The target is a PIN domain-containing protein from Candidatus Heimdallarchaeota.

Target sequence: MNNKTRKATVIDTGVLIEYLTIDPEKREEQKYKEYLETQLFKNKKYERFVISFLTRTELLYIHCRMNGWKKAKQYVGEIVKNLTIIRTKELDDLAAMIKCQLPIALVDCYGLAIGWLMNIPVYFVEEKELTEQLRKTIREKMNIEINVVKKL

Starting minibinder sequence: MAKRRKALEKFQDRFGDDPDGLLEKADKHPEAFAKLVSAIAALFFGDDEDDEELEKELDEAIKILLD

Predicted starting complex, target first:
């Protein structure tokens, strides 16, 4: 288990949003982009990036609020071409089970459910609600590798 | 430390790098996939480490999905 290196990983919506909304004209955000690329997107560790169907829905509404529906649909359509989307009714059951036991946002339960099912890492952005203690509990109960990236 | 079943580890090793293959098997064998998911969920909450029914259901589902 601990000796297995996976070539796929789950990416939380927050990580994607942080990466996709970087302002290239700001030096501190350029450094943040390099950080995310080194830690996750361009370090050649992963060949597949996996999301739940709910993450696609979140990408759509967030970009719709920013740019309107037509642009959001086109933009998110291009983004997901490079992602694997898991959409099975059984994922609902796993996510519900996690939500029942742990104080975690539903969309995060879907990401964790995929990581649990496939035994692949899950990447989150550092947040107040996903405390170090909660992450420890998840790792112990589900035996999932949880990786956290810094927030901008 | 959570205990894992050896059969579940075989499933995860087979499909951890191949999410498309997992989706294909789930589509071909929906009842086995549903049983796998139910067994995983039940093991998450149990401190009863020796639930023979759950292990049997998991083993049967995994045999079908790995075939």
């Amino acid at each position: 288990m601990n000796n297995k290196t996976r070539k796929a990983t789950v990416i939380d919506t927050g990580v994607l949003i942080e990466y996709l909304t970087i302002d290239p004209e700001k030096r501190e955000e350029q450094k943040y982009k390099e950080y995310l690329e080194t830690q996750l997107f361009k370090n050649k560790k992963y060949e597949r990036f996996v999301i739940s169907f709910l993450t696609r829905t979140e990408l759509l509404y967030i970009h719709c609020r920013m740019n309107g529906w037509k642009k959001a649909k086109q933009y998110v359509g291009e983004i997901v071409k490079n992602l694997t989307i898991i959409r099975t009714k059984e994922l609902d059951d796993l996510a519900a089970m996690i939500k029942c036991q742990l104080p975690i946002a539903l969309v995060d339960c879907y990401g964790l459910a995929i990581g649990w099912l496939m035994n692949i890492p899950v990447y989150f952005v550092e947040e107040k609600e996903l405390t170090e203690q909660l992450r420890k509990t998840i790792r112990e109960k589900m035996n999932i590798e949880i990786n956290v990236v810094k927030k901008l | 430390m959570a205990k894992r079943r050896k059969a579940l580890e075989k499933f995860q090793d087979r499909f951890g790098d191949d999410p498309d293959g997992l989706l294909e098997k789930a589509d071909k064998h929906p009842e086995a996939f549903a049983k796998l998911v139910s067994a995983i969920a039940a093991l998450f909450f149990g401190d009863d480490e020796d639930d023979e029914e759950l292990e049997k259901e998991l083993d049967e589902a995994i045999k079908i999905l790995l075939d």

All structures and all shifts in binding described here are computed predictions, and none has been confirmed by measurement.

## Round 1: Gln12Asn

Gln12, in the binder's first helix, hydrogen-bonds to the backbone of target Trp116 and lies against Met118 and Asn119. Gln12Asn keeps the amide but shortens the side chain by one carbon. The prediction classes this mutant as strongly affinity-reducing. No reliable bound arrangement emerges, perhaps because the shorter amide cannot reach the same backbone partner. The starting design remains the parent sequence.

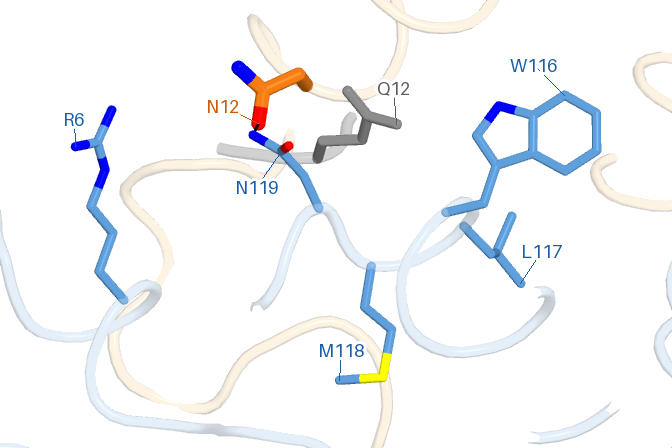
Gln12Asn, with the old side chain in gray, the new one in orange, and target Arg6, Trp116, Leu117, Met118 and Asn119 in blue. Dashes in these pictures mark polar contacts in a single prediction; some don't hold up in repeat predictions, and the text doesn't count them.

## Round 2: Along helix 3

Pro30Thr, Phe33Tyr, Phe44Asp and Phe45His come together. Pro30 grazes target Glu90, and Phe33 rests on target Thr88, Glu90 and Leu117. Phe44 meets target Gln101, Trp116, Lys141 and Met142, while Phe45 meets target Met97 and Gln101. After these changes, the binder likely binds far more loosely, and its position becomes uncertain. A carboxylate beside tryptophan and methionine is my main suspect, although no change is isolated.

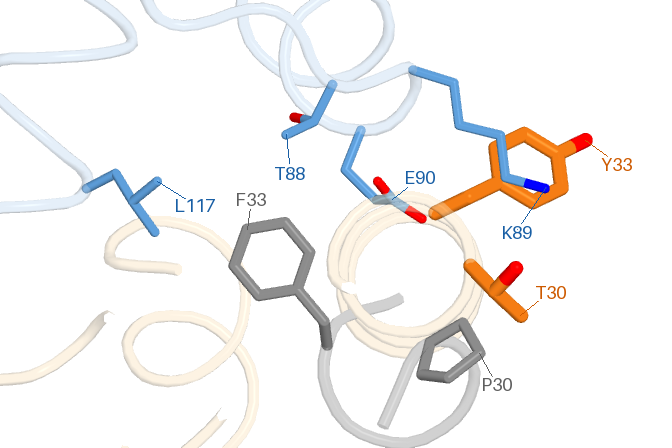
Phe33Tyr and Pro30Thr, laid onto the parent's pose, near target Thr88, Lys89, Glu90 and Leu117.

## Round 3: Positions 4, 13, 19 and 36

The changes are Arg4Asn, Asp13Gly, Pro19Glu and Leu36Gln. Arg4 has no steady partner, Asp13 forms a salt bridge with target Arg6, Pro19 sits against target Thr84 and Met118, and Leu36 brushes target Leu117. Applied to this binder, the set is predicted to be highly detrimental to binding. The complex cannot be modelled with confidence. Removing a salt bridge and putting charge at a largely nonpolar contact could both contribute.

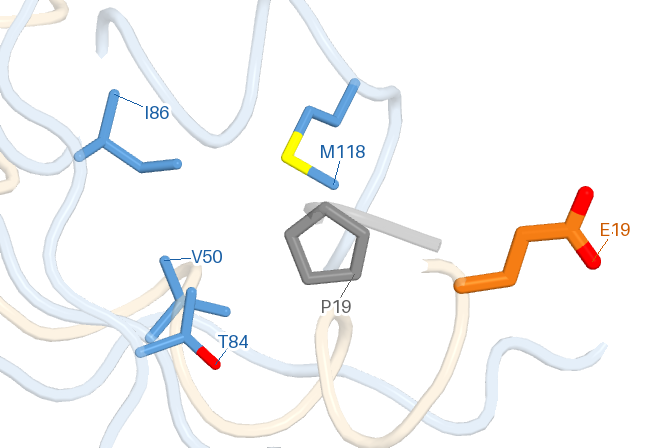
Pro19Glu, superposed on the parent's pose, with target Val50, Thr84, Ile86 and Met118.

## Round 4: Two tryptophans

Leu23Trp enlarges a helix 2 residue that touches target Ile86, and Ala41Trp a helix 3 residue that touches target Met97. In the prediction, the pair renders the binder much less potent at binding. It has no dependable docking position, which suggests that at least one site lacks room for an indole ring.

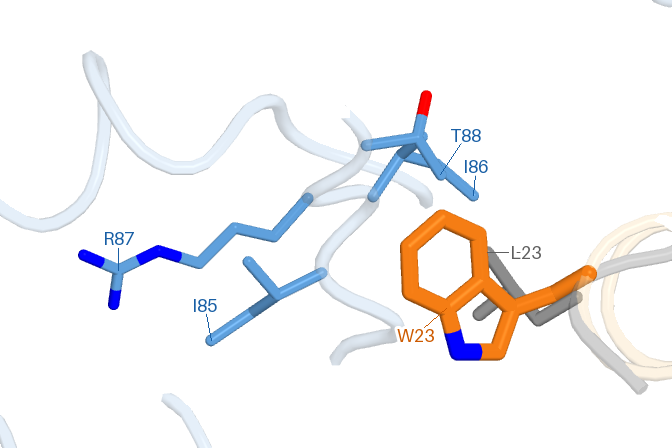
Leu23Trp, laid onto the parent's pose, beside target Ile85, Ile86, Arg87 and Thr88.

## Round 5: Pro19Leu

Pro19Leu replaces only the helix 2 proline that sits against target Thr84 and Met118. For binding to the target, the change is predicted to be detrimental. The new contacts cannot be assigned reliably. Since leucine is also nonpolar, I infer that proline's compact shape or its restraint on the backbone matters here.

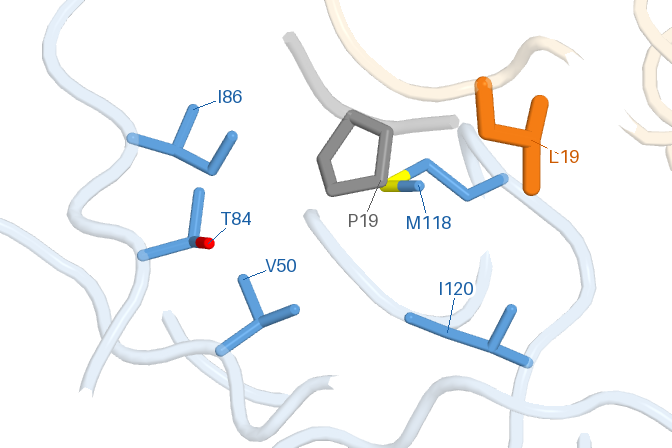
Pro19Leu, superposed on the parent's pose, among target Val50, Thr84, Ile86, Met118 and Ile120.

## Round 6: Positions 1, 9, 33 and 44

This round combines Met1Ser, Glu9Asp, Phe33Tyr and Phe44Met. The binder's Met1 has no lasting contact, and its Glu9 only skims the target's Met1. Phe33 covers target Thr88, Glu90 and Leu117, and Phe44 lies against target Gln101, Trp116, Lys141 and Met142. The mutant's computed classification is strongly affinity-reducing, and no convincing complex results. The added hydroxyl at 33 or the missing ring at 44 may be responsible, but their effects cannot be separated.

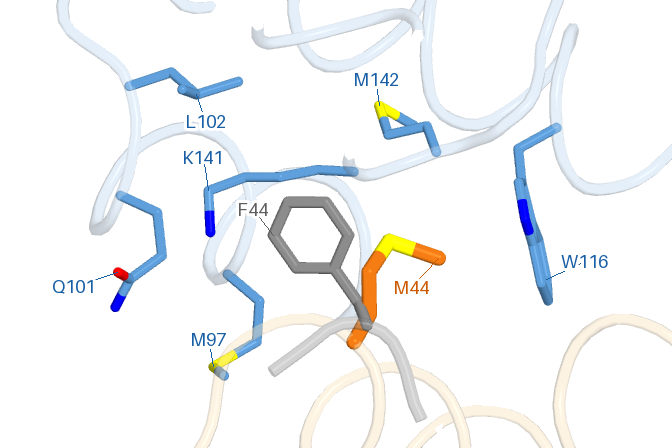
Phe44Met with target Met97, Gln101, Trp116, Lys141 and Met142.

## Round 7: Positions 22, 33, 36 and 37

Leu22Ile, Phe33Leu, Leu36Tyr and Val37Ile alter helices 2 and 3. Leu22 grazes target Leu117 and Met118, and Leu36 grazes target Leu117. Phe33 rests on target Thr88, Glu90 and Leu117, and Val37 on target Glu90 and Leu94. After these changes, the binder likely binds about as before, so the parent sequence stays.

Ile22 makes no steady contact, and Leu33 keeps only target Thr88. However, Tyr36 leans on target Leu117 and hydrogen-bonds to its backbone, and Ile37 now reaches that leucine too. The gains and losses plausibly cancel.

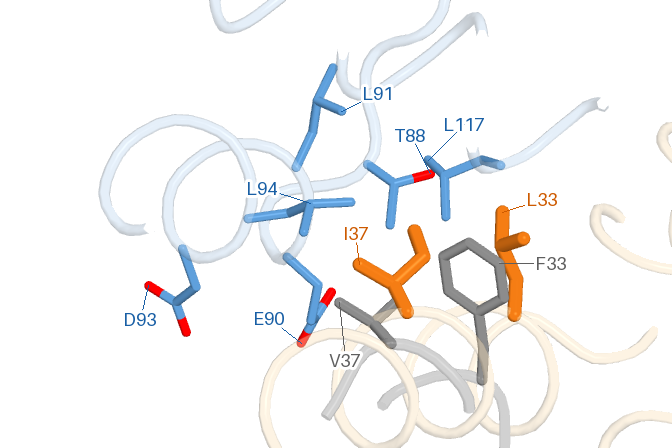
Val37Ile and Phe33Leu near target Thr88, Glu90, Leu94 and Leu117.

## Round 8: Ile40Ala

Ile40Ala trims a helix 3 side chain that contacts target Trp116 down to a methyl group. Applied to this binder, it is predicted to be highly beneficial for binding, and the variant becomes the parent sequence.

Ala40 still touches target Trp116, which binder Phe45 now reaches as well, and binder Pro19 gains contact with target Ala8. The branched isoleucine may have been propping the surfaces apart, so that a smaller residue lets other parts of the binder settle.

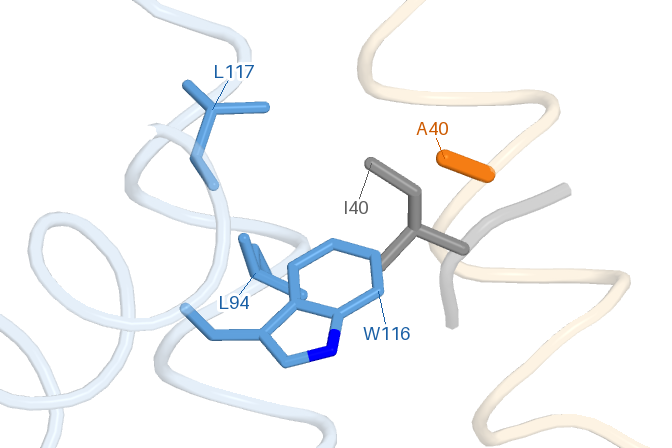
Ile40Ala beside target Leu94, Trp116 and Leu117.

## Round 9: Pro19Glu and Phe44Leu

In the new parent sequence, Pro19 nestles among target Ala8, Arg48, Val50, Thr84 and Met118, while Phe44 touches target Trp116. Pro19Glu with Phe44Leu is expected to render the binder much less potent at binding. No trustworthy placement is found. Despite the nearby arginine, glutamate probably suits this mostly uncharged patch poorly, though losing the aromatic ring may also count.

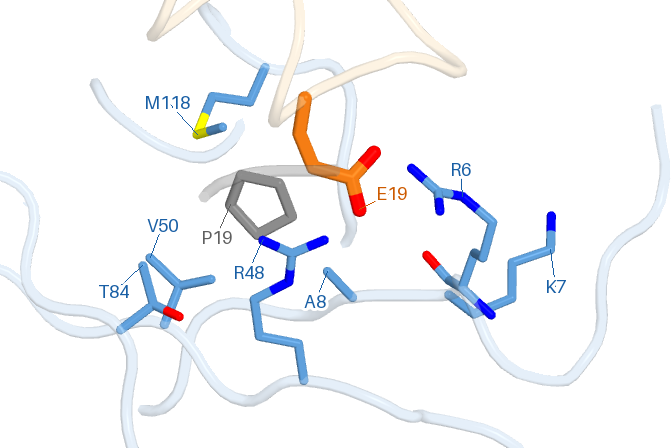
Pro19Glu among target Ala8, Arg48, Val50, Thr84 and Met118.

## Round 10: Gln12Phe and Gly16Ala

Both changes add bulk to helix 1. Gln12 hydrogen-bonds through its own backbone to target Arg6, bonds to the backbone of target Trp116, and touches Met118 and Asn119. Gly16 lightly contacts target Arg6, Ala8, Met118 and Ile120. For predicted binding, Gln12Phe with Gly16Ala is severely detrimental, leaving the interface unresolved. Phenylalanine cannot replace an amide's hydrogen bonding, and even a methyl might crowd position 16.

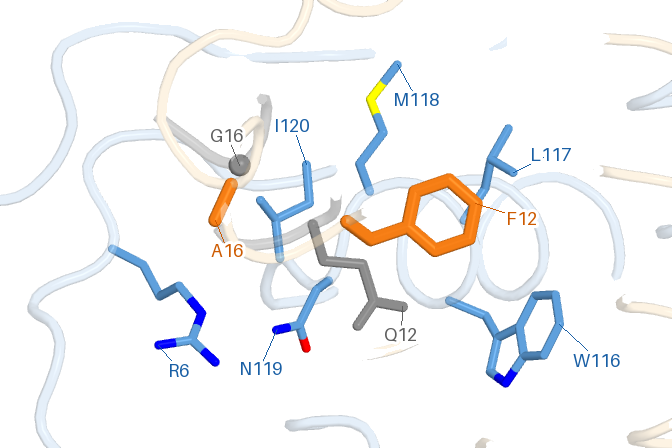
Gln12Phe and Gly16Ala with target Arg6, Trp116, Met118, Asn119 and Ile120.

## Round 11: Positions 12, 20, 37 and 38

Gln12Phe now comes with Asp20Ser, Val37Ala and Ser38Asp. Gln12 has the contacts just described, and Asp20 makes a salt bridge with target Arg48 and a hydrogen bond to target Thr84. Val37 touches target Glu90 and Leu117, while Ser38 has no regular partner. This mutant is classed as strongly affinity-reducing in the prediction, with no well-defined binding mode. Lost polar bonds and thinner packing are both reasonable explanations.

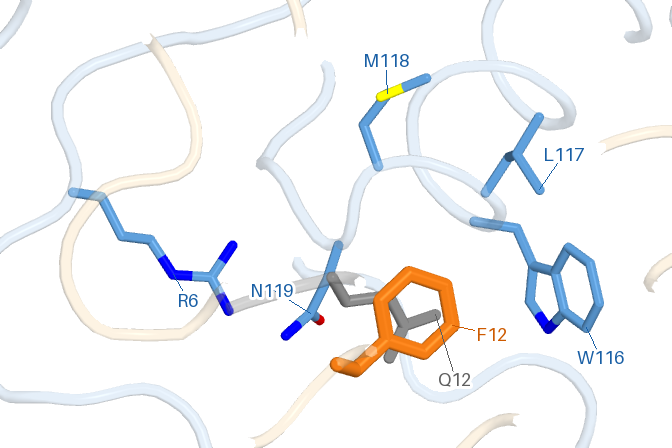
Gln12Phe beside target Arg6, Trp116, Leu117, Met118 and Asn119.

## Round 12: His29Asn and Glu57Lys

His29Asn falls in a binder loop and Glu57Lys in helix 4, and neither original residue touches the target consistently. After these changes, the binder likely binds far more loosely, and it can no longer be placed with confidence. The interface contacts do not explain this result.

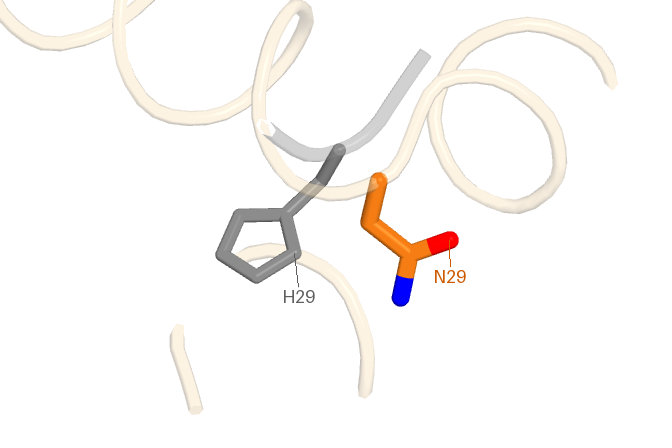
His29Asn, with no target residue close enough to be drawn.

## Round 13: Ala41Ser and Phe45Leu

In helix 3, Ala41 now only brushes target Leu94 and Met97. Phe45 lies against target Leu94, Met97, Trp116 and Met142, and its backbone hydrogen-bonds to target Gln101. Applied together, Ala41Ser and Phe45Leu are predicted to be beneficial for binding, and both enter the parent sequence.

Ser41 fits against target Met97 and Trp116. Leu45 retains the backbone bond and the contacts with target Trp116 and Met142, while binder Phe44 loses its contact with that tryptophan. A snugger fit at 41 may outweigh the losses, but neither change is tested alone.

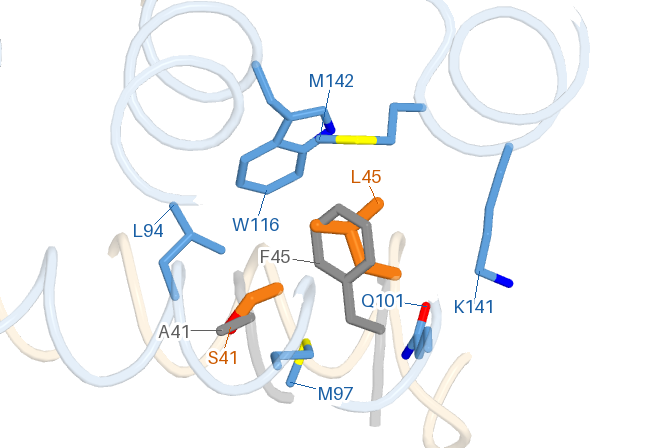
Phe45Leu and Ala41Ser with target Leu94, Met97, Gln101, Trp116 and Met142.

## Round 14: Gln12Asn in a new background

Gln12Asn is applied to the updated parent sequence, where the glutamine still bonds to target Arg6 and Trp116 and touches Met118 and Asn119. The change is predicted to render the binder less potent at binding, and it is not kept.

Asn12 bonds to the backbone of target Leu117 instead and keeps its packing only with Asn119. Binder Phe44 regains target Trp116, but binder Leu45 loses target Met142. The shorter amide apparently finds another partner without making up for what it gives away in this background.

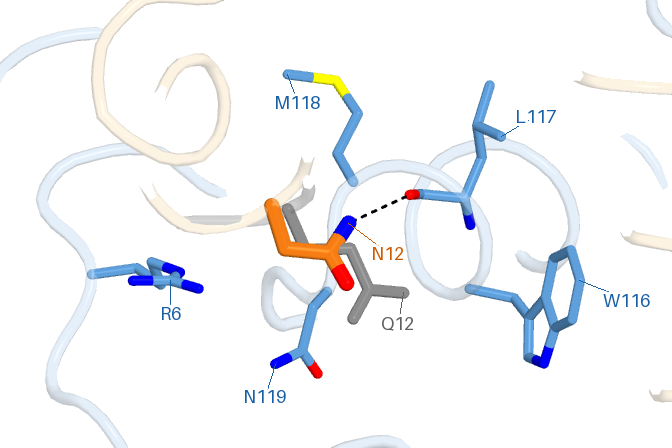
Gln12Asn near target Arg6, Trp116, Leu117, Met118 and Asn119.

## Round 15: Phe11Tyr

Phe11Tyr adds a hydroxyl to a helix 1 ring that rests on target Leu117. For binding to the target, this is computed to be very detrimental. Tyr11 only skims that leucine, and binder Leu45 loses target Met142. The hydroxyl may lack room or a polar partner, displacing the ring.

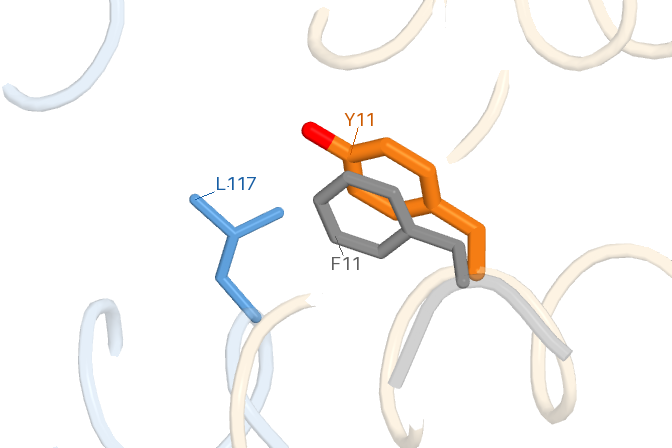
Phe11Tyr beside target Leu117.

## Round 16: Positions 12, 26, 45 and 62

Gln12Asn is combined with Ala26Val, Leu45Phe and Ile62Val. Gln12 engages target Arg6, Trp116, Met118 and Asn119, while Leu45 touches target Trp116 and Met142 and bonds through its backbone to Gln101. Binder Ala26 and Ile62 make no steady target contact. The predicted classification is affinity-enhancing, and all four changes pass into the parent sequence.

Asn12 bonds to the backbone of target Leu117 and touches both Met118 and Asn119. Phe45 spans target Met97, Trp116 and Met142, Val26 grazes target Thr88, and Val62 stays off the interface. The binder's N-terminal loop also gains contacts: its Ala2 backbone bonds to target Asn143, and its Arg4 lies on target Trp116 and bonds to that residue's backbone. Binder Val37 loses target Leu117. Because Gln12Asn alone is unfavorable in the same parent, its companions presumably compensate, though none can be singled out.

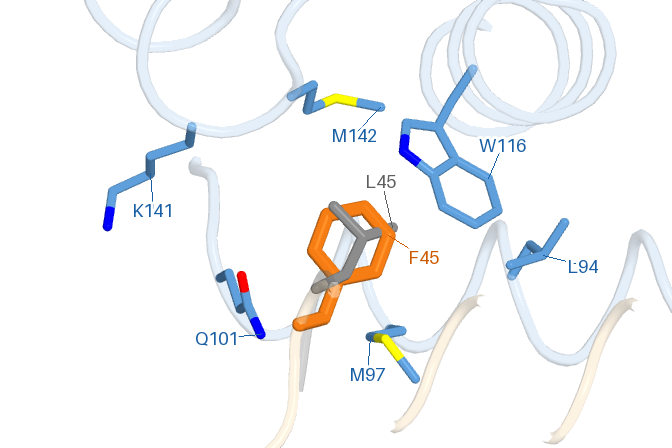
Leu45Phe among target Leu94, Met97, Gln101, Trp116 and Met142.

## Round 17: Positions 8, 17, 37 and 45

The changes are Leu8Ile, Asp17Ala, Val37Ile and Phe45Gly. Leu8 touches target Trp116, and the loop residue Asp17 lies against target Lys7 and bonds to its backbone. Val37 meets target Glu90 and Leu94, and Phe45 meets target Met97, Trp116 and Met142. After these changes, the binder likely binds much more loosely, with no reliable bound geometry. Deleting the ring at 45 probably leaves a gap and weakens the helix, and losing the aspartate's hydrogen bond may add to the cost.

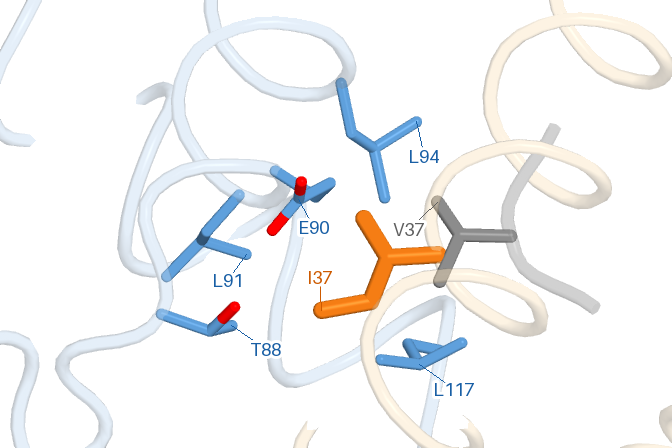
Val37Ile near target Thr88, Glu90, Leu91, Leu94 and Leu117.

## Round 18: Ala2Arg and Asp20Gln

The backbone of Ala2 hydrogen-bonds to target Asn143 and to the backbone of target Glu140. Asp20 pairs with target Arg48 and bonds to Thr84. Applied to this binder, Ala2Arg and Asp20Gln are predicted to be roughly neutral for binding, and the parent sequence stays.

Arg2 keeps only the bond to target Asn143, Gln20 merely brushes target Thr84, and binder Arg4 loses its bond to the backbone of target Asn143. The contacts do not explain why these losses cost so little.

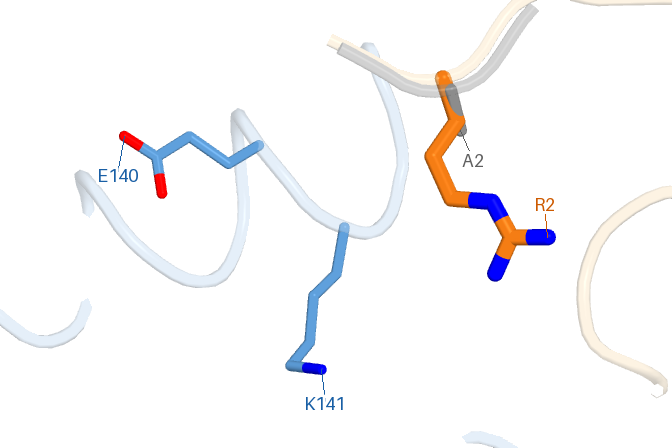
Ala2Arg beside target Glu140 and Lys141.

## The resulting design

The best design overall is the one from round 16: MAKRRKALEKFNDRFGDDPDGLLEKVDKHPEAFAKLVSAASALFFGDDEDDEELEKELDEAVKILLD

It carries Gln12Asn, Ala26Val, Ile40Ala, Ala41Ser and Ile62Val, with position 45 back at phenylalanine. It is predicted to bind far better than the starting design, and its interface is modelled with confidence.

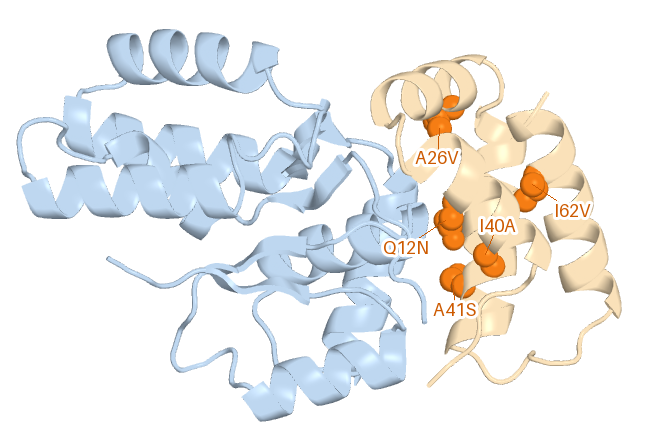
The whole final complex, with the target in pale blue, the binder in pale orange, and the side chains that differ from the start as orange spheres.

## What this target wants from a binder

The predictions favor close, mostly nonpolar packing around target Trp116, Leu117, Met97 and Met142. Binder Leu8 and Phe11 supply it from helix 1, and Phe44 and Phe45 from helix 3, with Phe33 and Val37 extending it toward target Thr88, Glu90 and Leu94. Small residues are favored between these larger ones. Alanine at binder position 40 is the only gain traced to a single change, and serine at 41 belongs to a favorable pair. Position 45 takes either phenylalanine or leucine in improved designs.

Against the target's strands, the models favor a compact proline at binder position 19, with Leu23 alongside. Polar contacts complete the surface: binder Asp13, Asp17 and Asp20 meet target Arg6, Lys7 and Arg48 respectively, although the last pairing seems dispensable alongside Ala2Arg. Binder position 12 suits an amide that reaches the target backbone, with glutamine preferred in direct comparisons and asparagine succeeding only in combination.

The predictions argue directly against tyrosine at binder position 11 and leucine at 19. Combined changes also cast suspicion on acidic residues at 19 or 44, tryptophan at 23 or 41, phenylalanine at 12, tyrosine at 33 and glycine at 45. Every variant lacking Phe44 fares poorly, and even changes away from the interface, such as His29Asn with Glu57Lys, can sharply weaken predicted binding.